# A nanobody against a pentapeptide repeat protein

A methionine lies among the loops of a pentapeptide repeat protein from Microseira wollei, in a patch of nonpolar side chains bordered by charged ones. This patch is the site for the nanobody examined here, and the target sequence may represent just one domain of the protein. Every structure, gain, loss and neutral effect described is a computational estimate, not a measurement.

Target: MLNNADLRNAQLDGVKLVIADLSNADLTHASWRKAKLMGAILRDSNLSGADLSYADLSDADLRNAKLVGAKLVGANLSAADLSGADLSGANLEGAELSDAKL

Starting nanobody: QVQLVETGGGLVQPGGSLKLSCAASGSISNIRIRGWYRQAPGKQRELVATMFKSGRIYSEDSVKGRFTISRDNAKNTVYLQMNSLKPEDTAVYYCNARVLGVLIYDYWGQGTQVTVSS

Predicted starting complex, target first:
Amino acid sequence: MLNNADLRNAQLDGVKLVIADLSNADLTHASWRKAKLMGAILRDSNLSGADLSYADLSDADLRNAKLVGAKLVGANLSAADLSGADLSGANLEGAELSDAKL
Amino acid sequence: QVQLVETGGGLVQPGGSLKLSCAASGSISNIRIRGWYRQAPGKQRELVATMFKSGRIYSEDSVKGRFTISRDNAKNTVYLQMNSLKPEDTAVYYCNARVLGVLIYDYWGQGTQVTVSS
Repeated sequence: MLNNADLRNAQLDGVKLVIADLSNADLTHASWRKAKLMGAILRDSNLSGADLSYADLSDADLRNAKLVGAKLVGANLSAADLSGADLSGANLEGAELSDAKL
Repeated sequence: QVQLVETGGGLVQPGGSLKLSCAASGSISNIRIRGWYRQAPGKQRELVATMFKSGRIYSEDSVKGRFTISRDNAKNTVYLQMNSLKPEDTAVYYCNARVLGVLIYDYWGQGTQVTVSS
């Protein structure tokens, strides 16, 4: 269980956290390159400045997440719920957004 | 209150098959059975297979091609078909559900024992 976790600046490239509960976690500036986060719960989390490039976030719950300035280059966000998320300044180049809720 | 009931475990020979069932009881209409976990003696509980909201399926590499998760919407029941069972599949198998509301809670069943003879 990683809800409410403080993982600021964590090095989490390639980790597998499929369907993990990361709700309300502080993940600012964490590195998640190529992480497997399919179906993860990131509701109300802070991912500002995080590097999620090429991560698999398909089916993830990102409602009300802060993604300010996040790197999402090539990320898979298909079917993700981004309702209420703050994507100000985020880099979504090459991201897959099929069926995502914005 | 949600109660999850796993059934279908048992003792089988290597190469055998079992089908596990998970049903949720209760009045909460937003219950979502997410999938199956297992815990072998001396090990941490691990994800085995899950079905996402989109209908997409994920299975761990150790069971891929042998275990298949499925859902019967009419019965509000989730299954795990386990084929080509090996002794390393011996574990207590649990289903998991999440209540989606202001608070997010995970619910677990009591588990069903699967034993594959060595």

Numbering runs sequentially along each chain and follows no antibody scheme. In the starting model, the nanobody's CDR2 covers the target's V18, I19, M38 and G39 with T50, F52 and Y58, and reaches target S58 and D59 with S54 and R56. Framework L47 rests on V18 and I19, framework E60 forms a salt bridge with target K16, and CDR3 meets target R43 through G101 and I104. All substitutions are in the nanobody. Each variant is made from, and compared with, the best design so far, called the reference.

1. T50S+F52G ranks far worse, and the variant cannot be placed reliably on the target. In the reference, T50 touches target I19, while the F52 ring lies against V18, I19, M38, G39 and D59. Removing both a methyl group and the ring probably leaves the nonpolar patch poorly covered, though the two effects cannot be separated.

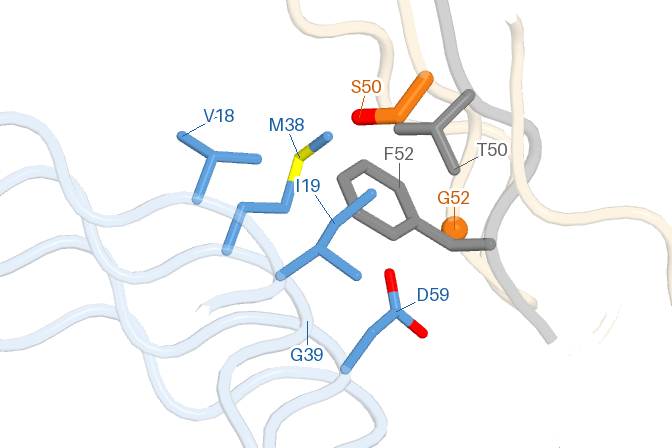
T50S+F52G beside target V18, I19, M38, G39 and D59, with old side chains gray, new ones orange and target residues blue. Here and below, any dashes link polar atoms that lie close in one sampled model; a bond that most other predictions lack is treated as absent in the text.

2. F52W+G101L also ranks far worse, with no dependable binding geometry. Tryptophan enlarges the ring over the nonpolar patch, and leucine adds bulk to a CDR3 glycine whose backbone hydrogen-bonds to target R43. Either could disturb the fit.

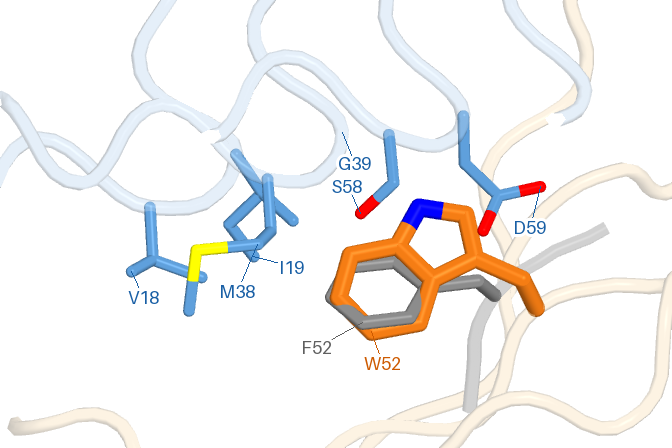
F52W with target V18, I19, M38, G39, S58 and D59.

3. Y58G, in CDR2, gives a far worse ranking and an uncertain placement. The tyrosine lies against target V18 and M38, and glycine has no side chain to take its place. This lone substitution suggests that the ring is an important part of the nonpolar contact, although added backbone flexibility may also matter.

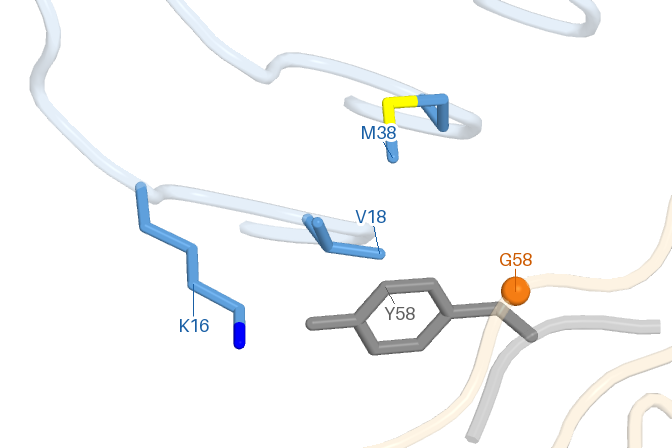
Y58G with target K16, V18 and M38.

4. With F52G+S54K, the design ranks far worse and no convincing complex emerges. The ring at 52 goes, as does the serine that hydrogen-bonds to target D59 through both side chain and backbone. Lysine could in principle pair with that aspartate, but it does not rescue this variant.

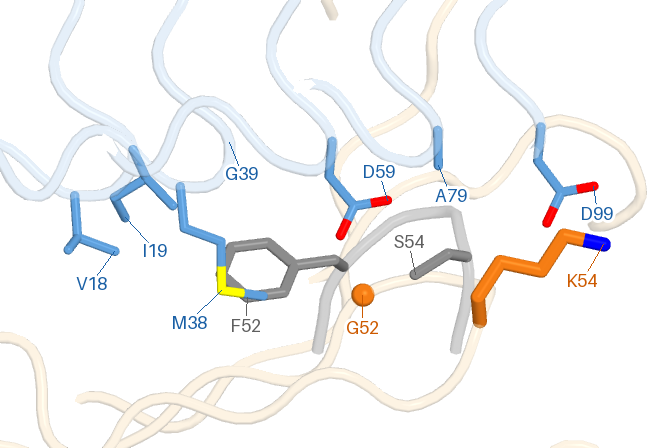
F52G+S54K with target V18, I19, M38, G39, D59, A79 and D99.

5. F52Y ranks far worse, leaving the nanobody's position unresolved. The only addition is a hydroxyl on the ring that meets target V18, I19 and M38. A plausible reading is that the site has neither room nor a good hydrogen-bond partner for it.

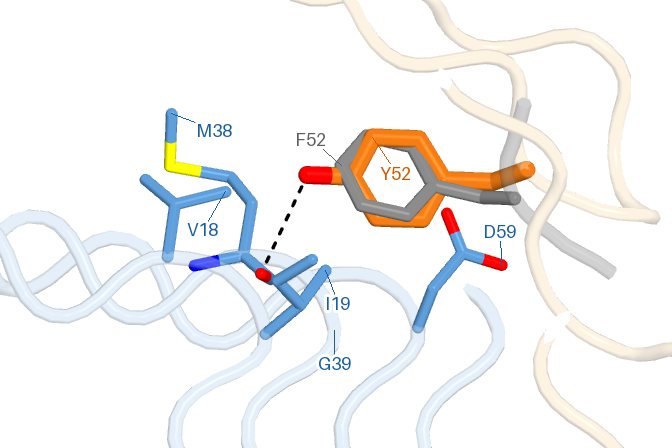
F52Y with target V18, I19, M38, G39 and D59.

6. F52W alone ranks far worse and again yields no trustworthy arrangement. Tryptophan is therefore enough to cause a loss like that of variant 2, and the effect of G101L remains unknown. The larger indole probably cannot fit where phenylalanine lies against target M38 and G39.

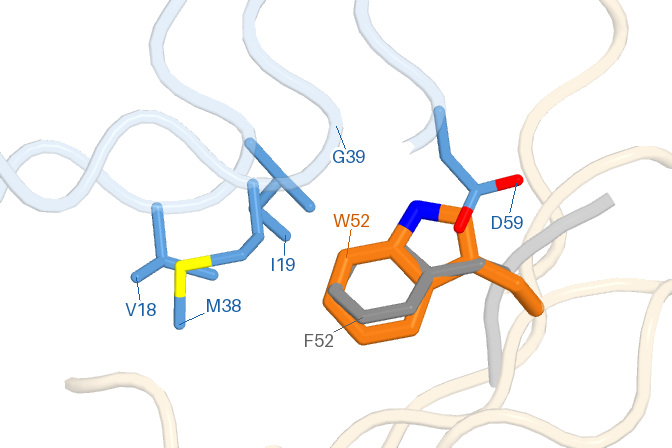
F52W with target V18, I19, M38, G39 and D59.

7. F52L ranks about level with the reference and is not adopted. Leucine keeps the contacts with target M38 and D59 but gives up V18, I19 and G39. Aromaticity thus appears dispensable if a suitably shaped nonpolar group fills the position.

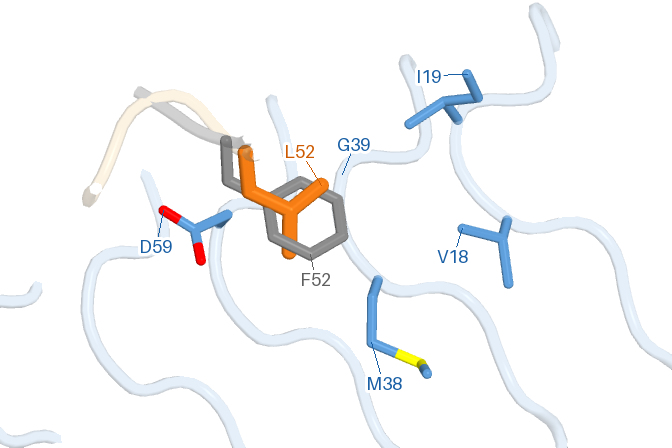
F52L with target V18, I19, M38, G39 and D59.

8. For F52K the ranking is far worse, and the model settles on no reliable complex. Although target D59 is close, lysine brings a charge to a position surrounded largely by V18, I19 and M38. Stripping water from that charge probably costs more than the aspartate can repay.

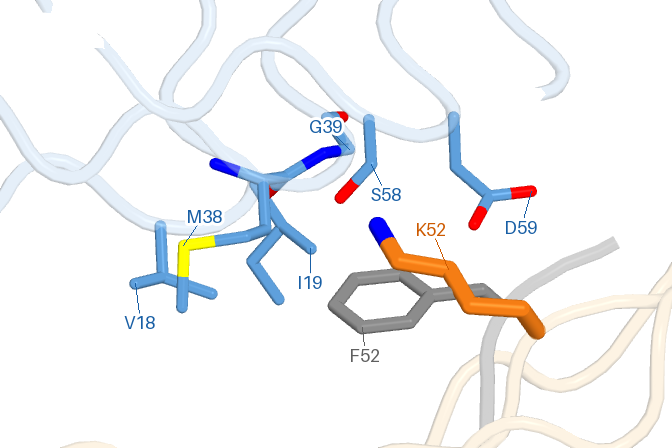
F52K, laid onto the earlier design's pose, with target V18, I19, M38, G39, S58 and D59.

9. F52M leaves the ranking essentially unchanged, so phenylalanine stays. Methionine reaches target I19, M38, G39 and D59 but not V18, and nanobody R56 loses its hydrogen bond to target S58. Flexible like lysine but uncharged, methionine supports the idea that this position needs nonpolar character.

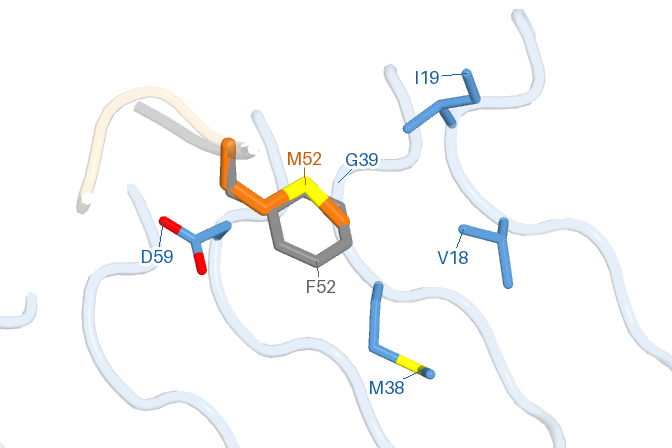
F52M with target V18, I19, M38, G39 and D59.

10. F52I ranks far worse, with no well-defined placement. Isoleucine is an isomer of the tolerated leucine, so greasiness alone is not sufficient. Its branch next to the backbone may crowd CDR2 or steer the side chain away from target M38.

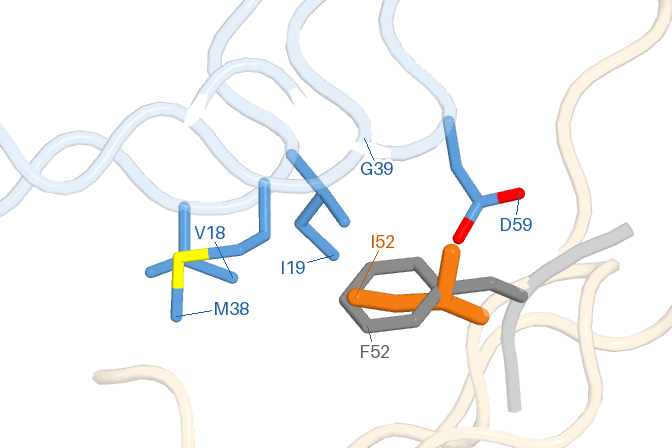
F52I with target V18, I19, M38, G39 and D59.

11. F52H brings a far worse ranking and no credible docked structure. Histidine keeps a flat ring but introduces polar nitrogens, which presumably suit the surface of target V18, I19 and M38 poorly.

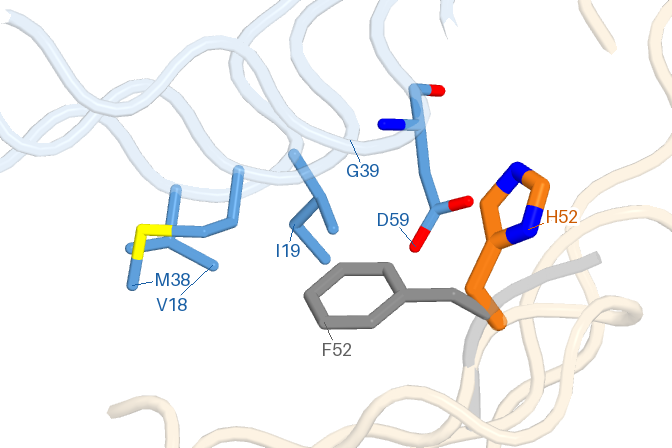
F52H with target V18, I19, M38, G39 and D59.

12. R98K, in CDR3, ranks better and becomes the reference. Arginine only grazes target I19 and I41, whereas lysine settles against I19. Elsewhere, nanobody I33 in CDR1 gains contact with I19, L100 meets I41, and Y58 hydrogen-bonds to target K16. The backbone bond from S54 to target D59 and the bond from R56 to target S58 are lost. The slimmer side chain may let its neighbors close around the target's isoleucines.

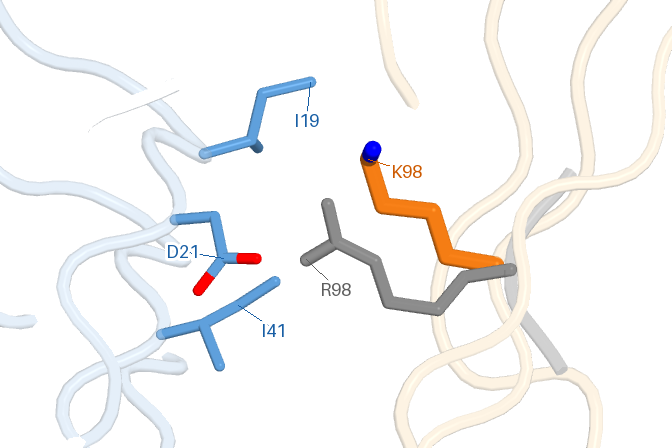
R98K with target I19, D21 and I41.

13. I57Y+I104T ranks better, and both substitutions are carried forward. Position 57 in CDR2 makes no lasting target contact with either side chain. In CDR3, I104 by now rests on target I41, and the threonine replacing it hydrogen-bonds to target R43. The G101 backbone switches its bond from R43 to target R63. A hydroxyl suits the arginine-bearing edge of the site, but an indirect contribution from Y57 cannot be excluded.

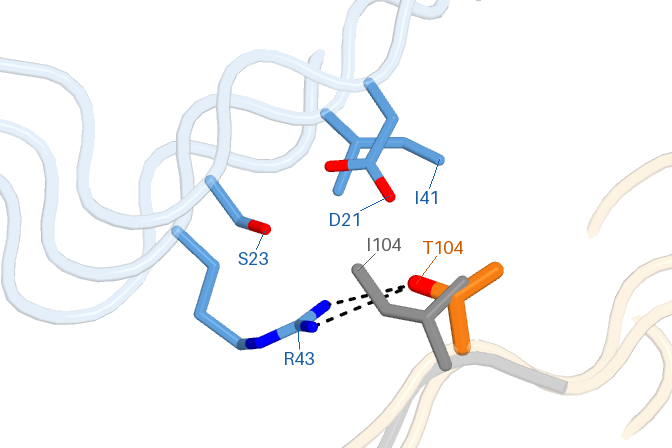
I104T with target D21, S23, I41 and R43.

14. The reversion K98R ranks worse. Lysine only brushes target I19 and I41 in the current reference, and arginine makes firmer contact with I41. However, nanobody I33 loses I19 and L100 loses I41, the same contacts that appeared in variant 12. This strengthens the inference that lysine helps by accommodating its neighbors.

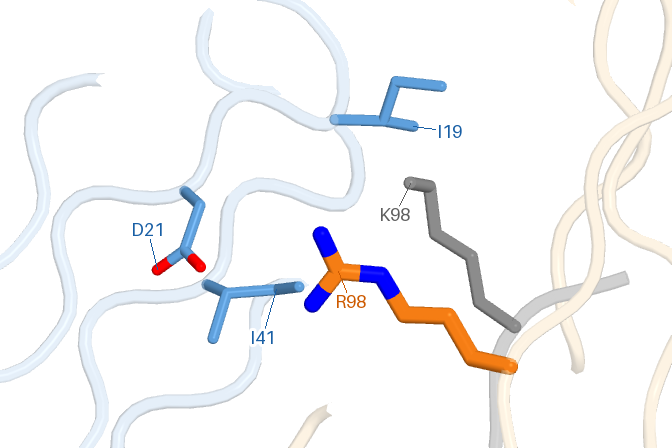
K98R with target I19, D21 and I41.

15. S54T+L100F ranks worse than the reference. Threonine keeps the hydrogen bond to target D59, and phenylalanine keeps I41 while also reaching target D61. Nanobody K98, L103 and T104 gain contacts with I19, R43 and I41 respectively, but the V102 backbone loses its hydrogen bond to R43. That loss may matter, though the contacts do not clearly explain the result or single out either substitution.

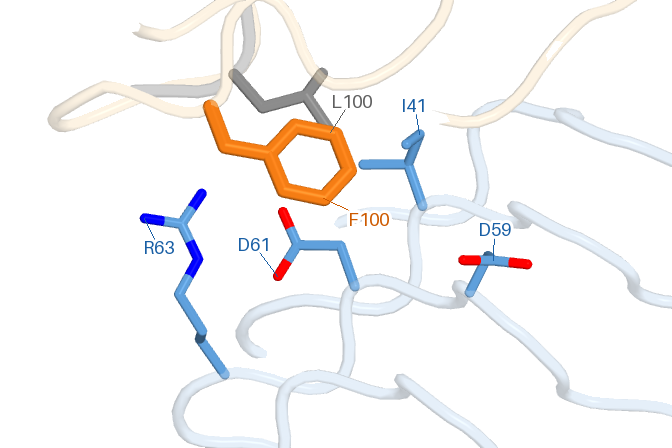
L100F with target I41, D59, D61 and R63.

16. With L100H, the ranking is worse. Histidine still touches target I41, while nanobody R32 gains contact with target D61 and K98 with I19. The contacts offer no clear cause, but aliphatic leucine may simply match I41 better than a flat ring does.

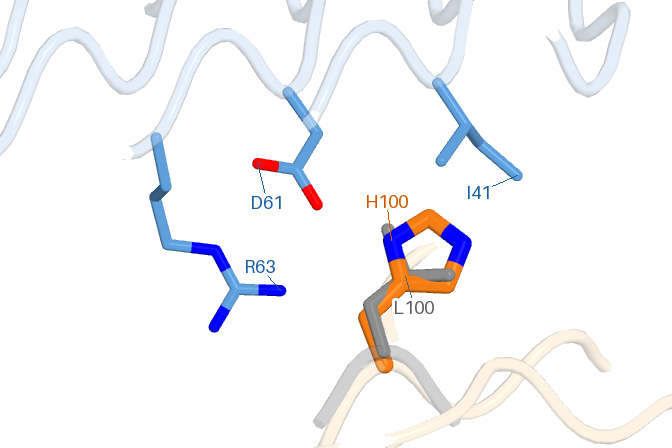
L100H with target I41, D61 and R63.

17. R56H ranks better and is adopted. The CDR2 arginine, which starts out in a salt bridge with target D59, by now only skims S58, D59, S78 and A79. Histidine hydrogen-bonds to D59 and lies against both D59 and S78, while nanobody K98 and T104 gain contact with I19 and I41. A compact polar ring appears to sit more steadily at this edge than a long, mobile side chain.

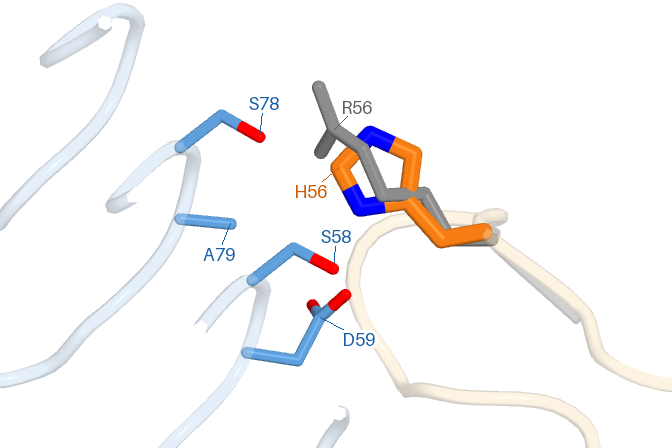
R56H with target S58, D59, S78 and A79.

18. F52N+L103I ranks far worse and cannot be positioned with confidence. In the reference, F52 covers target I19, M38, G39 and D59, whereas L103 in CDR3 scarcely reaches R43. Given the earlier polar replacements at 52, asparagine is the likelier cause, although it is not tested alone.

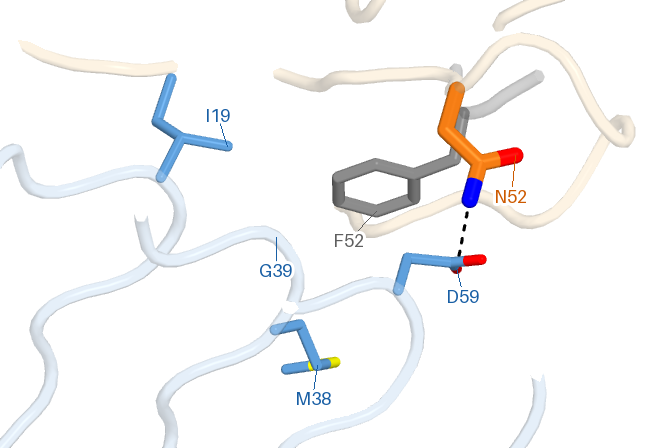
F52N with target I19, M38, G39 and D59.

The best design overall is variant 17, which carries R56H+I57Y+R98K+I104T. It ranks far better than the starting nanobody, and its interface is predicted with confidence.

Final nanobody: QVQLVETGGGLVQPGGSLKLSCAASGSISNIRIRGWYRQAPGKQRELVATMFKSGHYYSEDSVKGRFTISRDNAKNTVYLQMNSLKPEDTAVYYCNAKVLGVLTYDYWGQGTQVTVSS

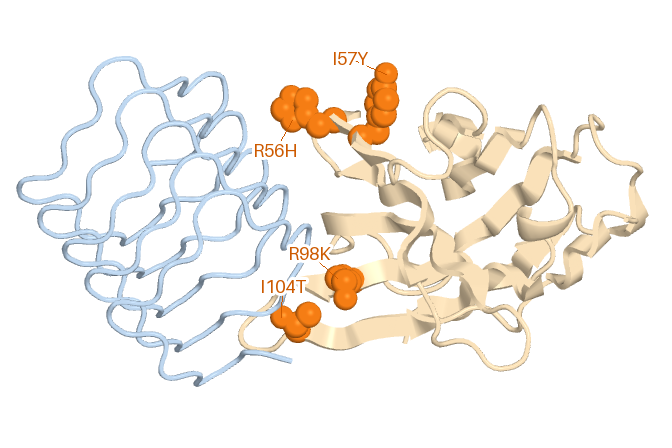
The whole final complex, with the target pale blue, the nanobody pale orange and side chains that differ from the start as orange spheres.

The predictions favor a binder that covers the target's V18, I19, M38 and I41 with well-fitted nonpolar groups. Nanobody position 52 calls for phenylalanine, leucine or methionine, and 58 for a side chain like tyrosine, which covers V18 and M38 and bonds to target K16. I33 and L47 add contact with I19. Lysine is preferred to arginine at 98, and leucine at 100 is the best of the partners tried for I41.

Around this core, the models favor polar partners for the target's charges: S54 and H56 for D59, E60 for K16, the G101 backbone for R63, and the V102 backbone and T104 for R43, though T104 is tested only together with Y57. They disfavor polar, charged, oversized or β-branched side chains at 52, removal of the side chain at 58, and histidine at 100. Extra contacts alone do not assure better predicted binding.